The target was a putative Pseudomonas transcriptional regulator with an HlxR HTH motif, possibly just one domain of it.

Target: MGILHALGVYGTMRHAEIKRQMRGVTQRMLTKTLRSLERDGLLIRREFGEVPPRVEYELTPLGMGLLVRMSPVWTWVVENVDDIRKARRAFDSQVDQKPSWQVPTPMAVDSEVP

Starting binder: SPAEERRRFLFTLLVALLWFAEAQFQAQFGPDANPVPVDYDKYDPDDATDKDLEELEEFILAAAEKTKRAEAAAA

Predicted complex (target, then binder):
Amino acid sequence: MGILHALGVYGTMRHAEIKRQMRGVTQRMLTKTLRSLERDGLLIRREFGEVPPRVEYELTPLGMGLLVRMSPVWTWVVENVDDIRKARRAFDSQVDQKPSWQVPTPMAVDSEVP
Amino acid sequence: SPAEERRRFLFTLLVALLWFAEAQFQAQFGPDANPVPVDYDKYDPDDATDKDLEELEEFILAAAEKTKRAEAAAA
Repeated sequence: MGILHALGVYGTMRHAEIKRQMRGVTQRMLTKTLRSLERDGLLIRREFGEVPPRVEYELTPLGMGLLVRMSPVWTWVVENVDDIRKARRAFDSQVDQKPSWQVPTPMAVDSEVP
Repeated sequence: SPAEERRRFLFTLLVALLWFAEAQFQAQFGPDANPVPVDYDKYDPDDATDKDLEELEEFILAAAEKTKRAEAAAA
């Protein structure tokens, strides 16, 4: 169960509860991702003065809005994945996948970004 | 840097979408079902690269393919 979905269903969750729902995610990855979501205003982190300390997370209205919109995006991806794959194969065949010029594209516009 | 911040933001969104996909798959096919076995430990959200973003995109498409096939196979 994803972090946003679990928080959307259960409201608030402790860090350990989130970790149990997120199989294959280490403490480091989970902590950094939760910090990123908090930084973007998608969830609130609360720390209680208990022993041991209890930390809980809750979706903001902004985070809930994102969660709700992920469902139709995901459905669209599932419905169209074959067409996306077909389009990629067609594009890659036209580009010859091994262009002789091998030009570094990111630095070609360095004057626009300091 | 602005490029690093953009990659961190996109990384977070792609991971959130992938986690949503995993949750939907488990809701449909059981709590132990997994559409794609992703090793999240190889990534660092604070130092995401363009290659990391491309890999997450591929996992999203692979999960979508497995979801589509599993839905088609269900009676």

All structures and binding changes here were computed, not measured.

Against the first mutant, p.Ala64Met/p.Glu65Lys, the starting design was predicted to remain by far the better binder. In the binder's second helix, Ala64 had nestled against target Trp74, Val77, Val78 and Val81, while Glu65 paired with target Arg85. The mutant could not be placed reliably, so crowding and charge repulsion were only plausible explanations.

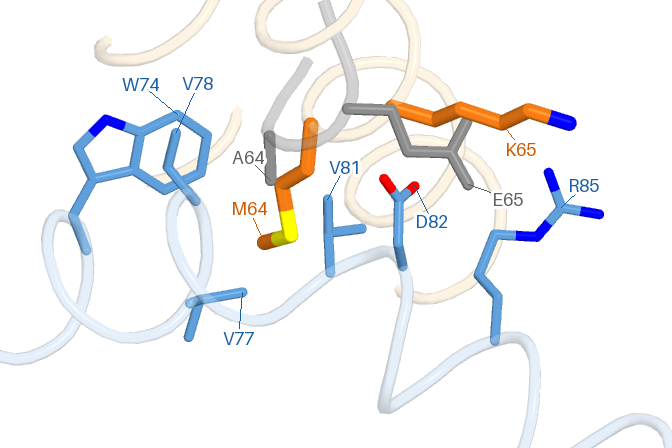
Close-up of p.Ala64Met/p.Glu65Lys by target Trp74, Val81 and Arg85, with old side chains gray, new ones orange and target residues blue. Here and below, any dashes link polar atoms that lie close in one sampled model; the text counts only contacts that most of the models share.

With p.Ala16Leu/p.Ala23Ser applied, predicted binding went up. In the first helix, Ala16 had reached only target Met70, whereas leucine also met Leu4 and Leu37, apparently filling spare hydrophobic space. Ser23 added hydrogen bonds to the target backbone at Met1 and Gly2. Either could have helped, and this mutant became the incumbent.

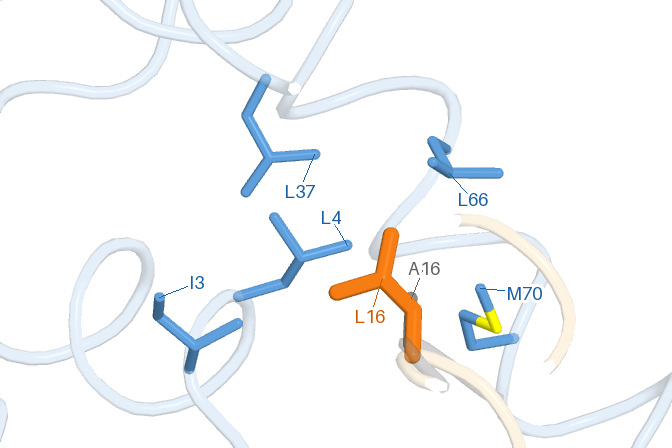
Close-up of p.Ala16Leu with target Leu4, Leu37 and Met70.

For p.Leu17Tyr/p.Lys68Ala, the model returned impaired binding. Tyr17 kept leucine's contacts with target Val73 and Trp74 and added Met70, although binder Phe20 lost its own hold on that methionine. Ala68 gave up lysine's salt bridge to target Asp82 and its hydrogen bond to the Glu79 backbone, a likely cost.

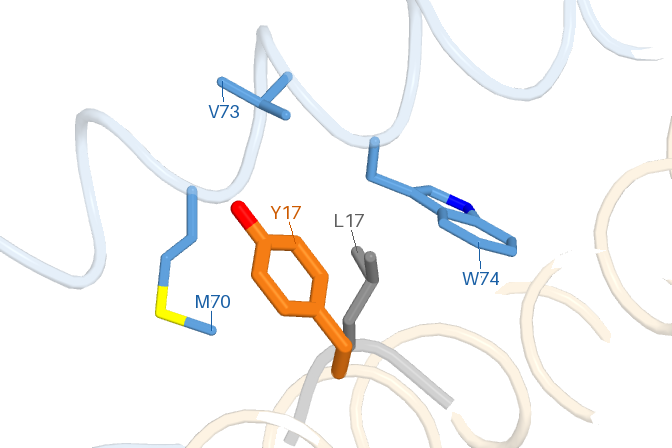
Close-up of p.Leu17Tyr with target Met70, Val73 and Trp74.

The call on p.Ala21Leu/p.Tyr40Lys was that predicted binding fell. Leu21 touched only target Trp74, as alanine had. In the binder's loop, Lys40 traded tyrosine's packing on target Met29 for contact with Val25 and a hydrogen bond to the Arg23 backbone. Binder Phe11 and Val15 also left Met29, so poorer cover of that greasy side chain may have mattered.

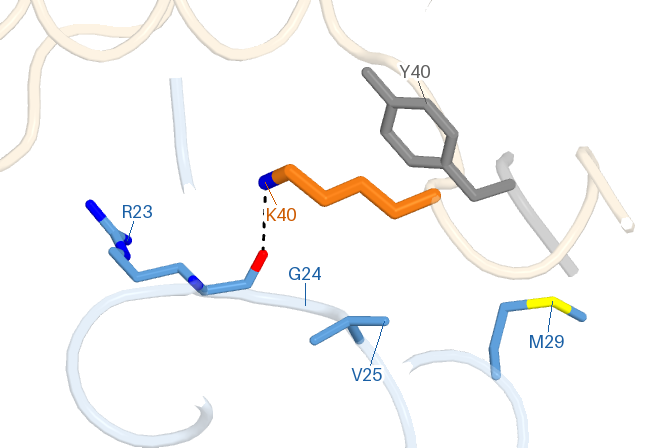
Close-up of p.Tyr40Lys with target Arg23, Val25 and Met29.

The p.Ser23Tyr/p.Ala64Ile mutant had a modelled affinity far below the incumbent's. Tyr23 lost serine's backbone hydrogen bonds and found no stable partner. Ile64 met the same target residues as alanine, but binder Leu16 and Phe20 came away from target Met70. Extra bulk at either site may have pried the helices off the surface.

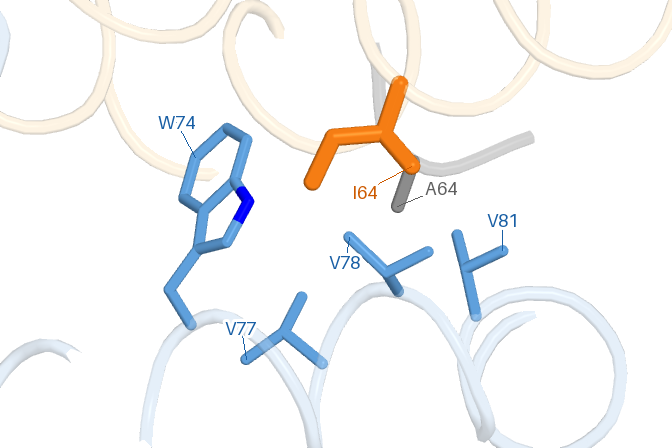
Close-up of p.Ala64Ile with target Trp74, Val77, Val78 and Val81.

Checking p.Glu65Gln/p.Lys68Arg showed essentially flat predicted affinity. Gln65 replaced the salt bridge to target Arg85 with hydrogen bonds to Arg85 and Asp82. Arg68 preserved lysine's links to target Asp82 and the Glu79 backbone. The polar contacts seemed roughly interchangeable, and the incumbent stayed.

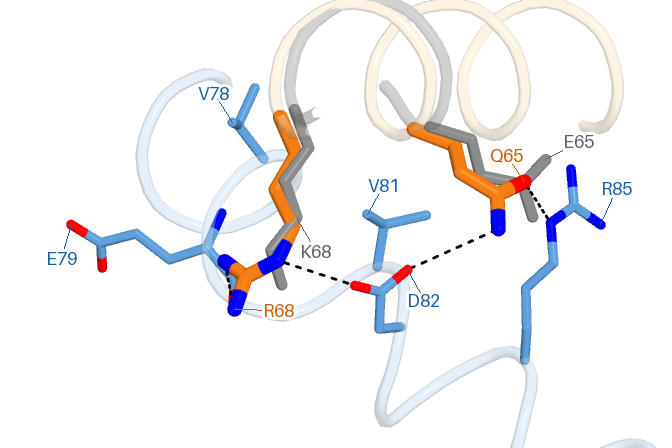
Close-up of p.Glu65Gln/p.Lys68Arg with target Glu79, Asp82 and Arg85.

Once p.Asn34Glu/p.Glu71Arg went in, the incumbent was outperformed in the prediction. Loop position 34 had no lasting target contact before or after, and position 71 only grazed target Val78 either way. Binder Gln26 gained a hydrogen bond to the target's Met1 backbone while Ser23 lost its backbone bonds. The contacts did not explain the gain, but both substitutions were carried forward.

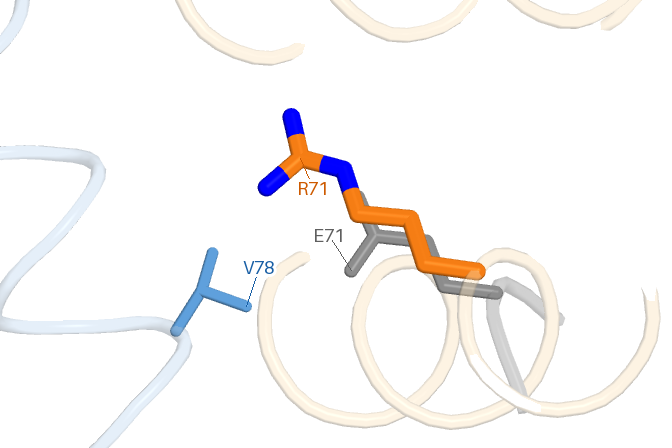
Close-up of p.Glu71Arg with target Val78.

Applying p.Trp19Gln/p.Glu65Thr raised predicted binding. In the first helix, Trp19 had spread across target Ile3, Met22, Val25, Met29 and Thr33. Glutamine instead lay against Gly2 and hydrogen-bonded to the Ile3 backbone, while binder Ser23 regained its bond to target Gly2. Thr65 dropped the salt bridge to target Arg85. A better polar fit at the target's N-terminus may have outweighed those losses, and this became the incumbent.

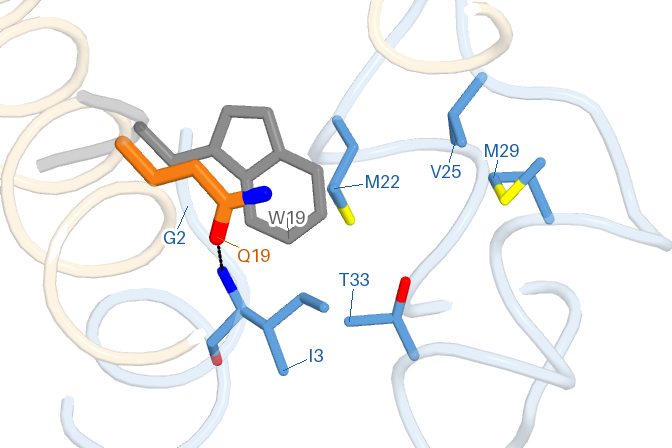
Close-up of p.Trp19Gln with target Gly2, Ile3, Met22 and Val25.

The model's answer for p.Pro45Ile/p.Lys68Asp was weaker binding. Ile45 leaned on target Lys32 as proline had, though its loop neighbour Asp44 lost packing on target Met29 and Lys32. Asp68 put a negative charge beside target Asp82, turning an attraction into a probable repulsion.

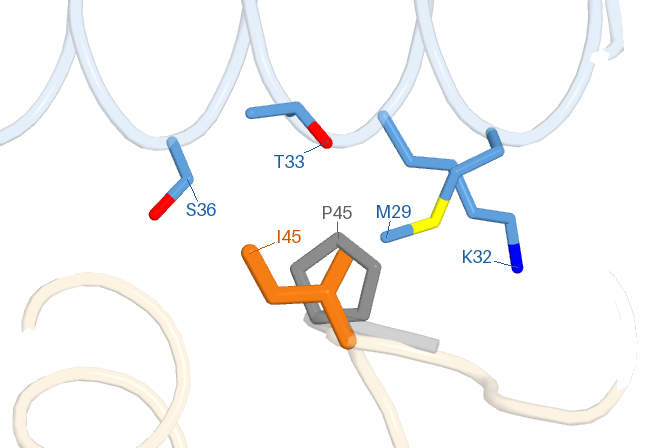
Close-up of p.Pro45Ile with target Met29, Lys32 and Ser36.

For p.Pro45Asn/p.Asp46Leu, the computed call was that binding went down. Asn45 exchanged proline's packing for hydrogen bonds to target Ser36 and the Lys32 backbone, while Leu46 forfeited aspartate's salt bridge to Lys32. The new bonds apparently could not make up for the lost charge pair, the lost rigidity of proline, or both.

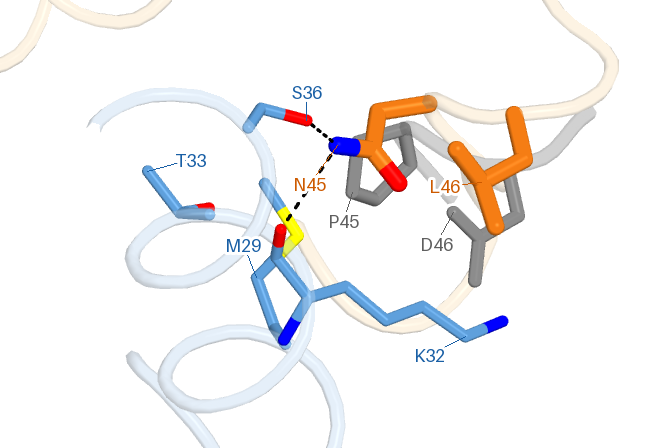
Close-up of p.Pro45Asn/p.Asp46Leu with target Lys32 and Ser36.

With p.Phe20Ile/p.Asp44Ile, predicted affinity was greatly diminished versus the incumbent. Phe20 had sat among target Leu67, Met70, Ser71 and Trp74, and the smaller isoleucine no longer reached Ser71. Ile44 lost aspartate's packing and its salt bridge to target Lys32, and binder Asp46 let go of that lysine too. The aromatic anchor and the loop both looked compromised.

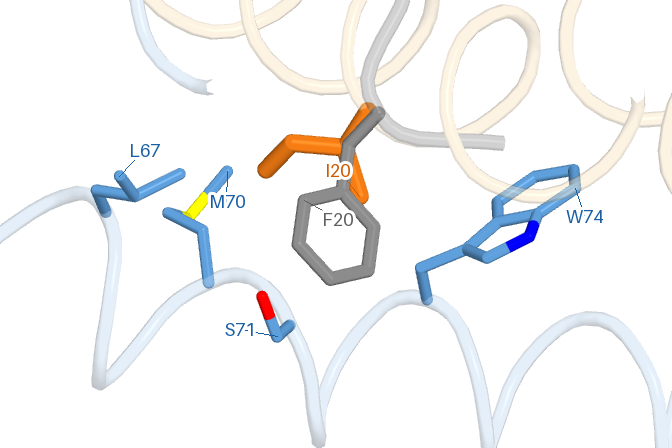
Close-up of p.Phe20Ile with target Leu67, Met70, Ser71 and Trp74.

A check of p.Gln19Ile/p.Pro45Asn flagged a steep drop in modelled affinity. Ile19 touched target Gly2, Met22 and Val25 but could not make glutamine's hydrogen bond to the Ile3 backbone. Asn45 again bonded to target Ser36. Since the earlier Asn45 mutant had suffered less, I suspected position 19, though neither substitution was tested alone.

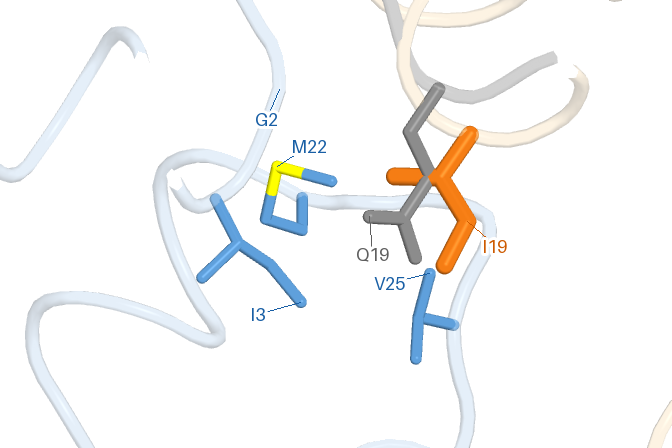
Close-up of p.Gln19Ile with target Gly2, Ile3, Met22 and Val25.

Set against p.Asp44Ile/p.Glu57Lys, the incumbent was predicted to be much the better binder. No trustworthy pose emerged. The substitutions removed the acids that had paired with target Lys32 and Arg88, and Lys57 might have repelled that arginine. Both Ile44 mutants had now fared very badly, pointing to Asp44 without isolating it.

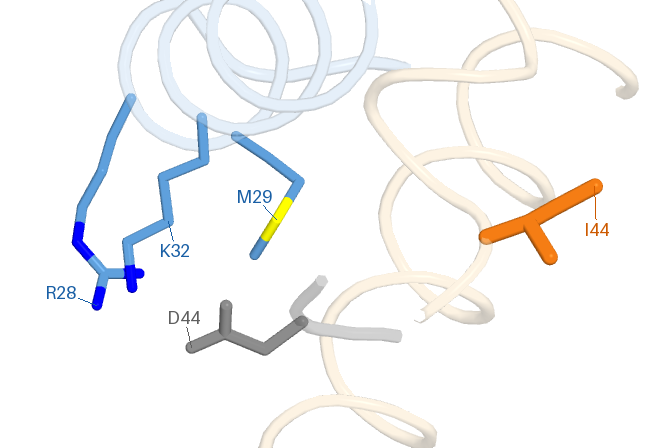
Close-up of p.Asp44Ile, laid onto the incumbent's pose, with target Arg28, Met29 and Lys32.

When p.Leu16Met/p.Glu57Ser was applied, predicted binding stayed about level. Met16 covered target Leu4, Leu37 and Met70 just as leucine had. Ser57 lost the salt bridge to target Arg88, suggesting that this pair was dispensable, unless gains elsewhere masked its loss. The incumbent was kept.

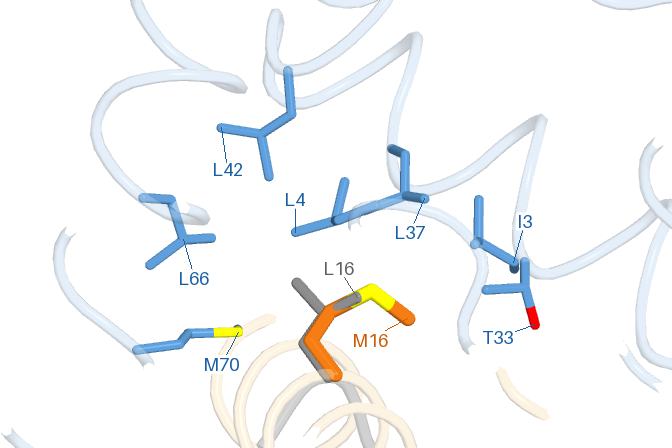
Close-up of p.Leu16Met with target Leu4, Leu37 and Met70.

Model output for p.Leu17Val/p.Pro45Ala showed severely impaired binding. Leu17 had rested on target Val73 and Trp74, but valine only brushed Met70 and Trp74. Ala45 lost proline's contact with target Lys32, and binder Leu16 slipped off target Met70. Shortening these side chains probably loosened both the helix and the loop.

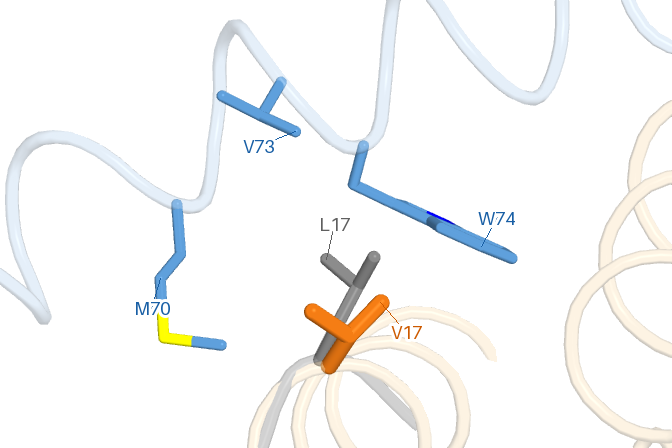
Close-up of p.Leu17Val with target Met70, Val73 and Trp74.

The prediction for p.Phe9Met/p.Lys68Leu was that binding declined. Position 9, early in the first helix, hardly reached target Asp40 with either side chain. Leu68 packed on target Val78 but gave up the Asp82 salt bridge. Every mutant lacking a positive charge at 68 had lost ground, which made that the likelier cause.

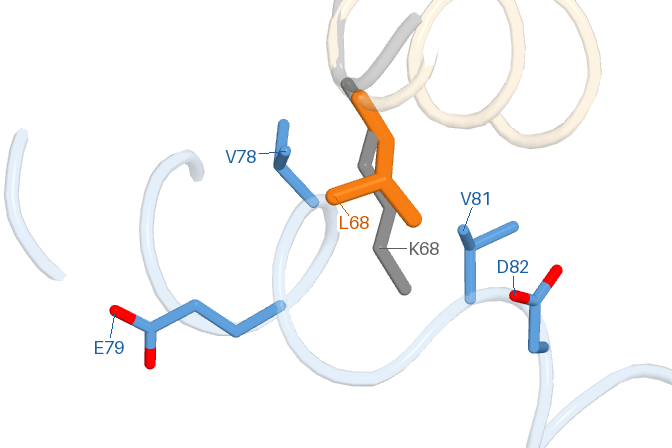
Close-up of p.Lys68Leu with target Val78 and Asp82.

For p.Glu5Leu/p.Gln24Leu, computed affinity fell short of the incumbent's. Leu5 could not replace glutamate's salt bridge to target Arg39, and Leu24 merely skimmed target Trp74, where glutamine had packed. Added hydrophobicity seemed to buy nothing at these first-helix positions.

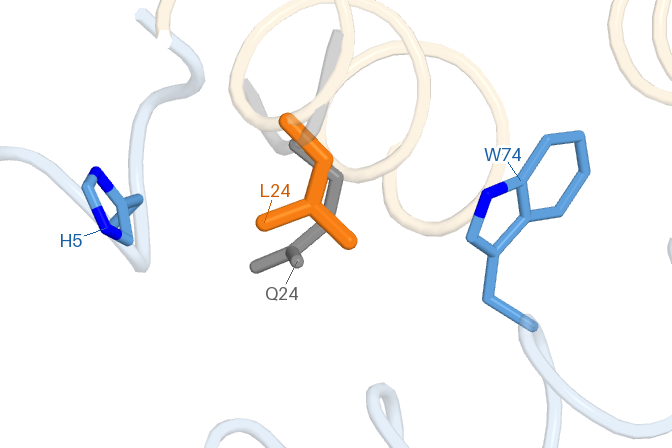
Close-up of p.Gln24Leu with target His5 and Trp74.

The best design overall carried p.Ala16Leu/p.Trp19Gln/p.Ala23Ser/p.Asn34Glu/p.Glu65Thr/p.Glu71Arg. It was predicted to bind far better than the start, with a confidently modelled interface.

Final binder: SPAEERRRFLFTLLVLLLQFAESQFQAQFGPDAEPVPVDYDKYDPDDATDKDLEELEEFILAAATKTKRARAAAA

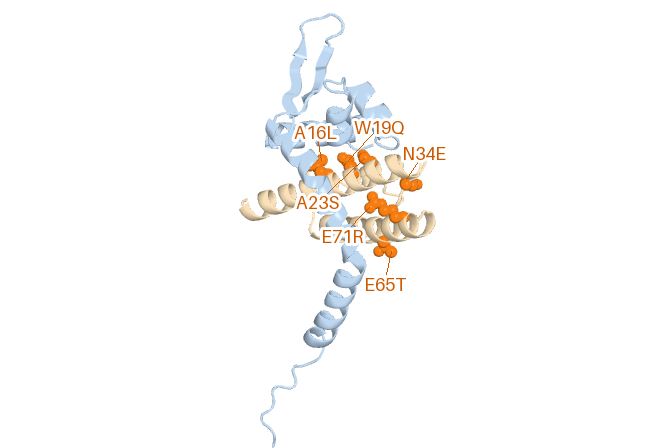
The final complex, with the target pale blue, the binder pale orange and side chains that differ from the start as orange spheres.

Because substitutions always came in pairs, the preferences for individual positions remained inferences. The predictions favored a closely fitted hydrophobic core: leucine or methionine at binder position 16 against target Leu4, Leu37 and Met70, then binder Leu17, Phe20 and a small Ala64 around target Trp74. At the target's N-terminus, they favored binder Gln19 and Ser23, polar side chains able to hydrogen-bond to backbone.

Around that core, they favored complementary charges: binder Asp44 and Asp46 flanking Pro45 at target Lys32, Glu5 facing target Arg39, and lysine or arginine at 68 facing target Asp82. The binder's acids at 57 and 65 appeared more expendable. The changes to avoid, by these predictions, were bulk at binder positions 23 or 64, a shorter or much larger residue at 17, replacing Pro45, hydrophobic substitutes for the favored polar contacts, and like charges facing each other at target Asp82, Arg85 or Arg88.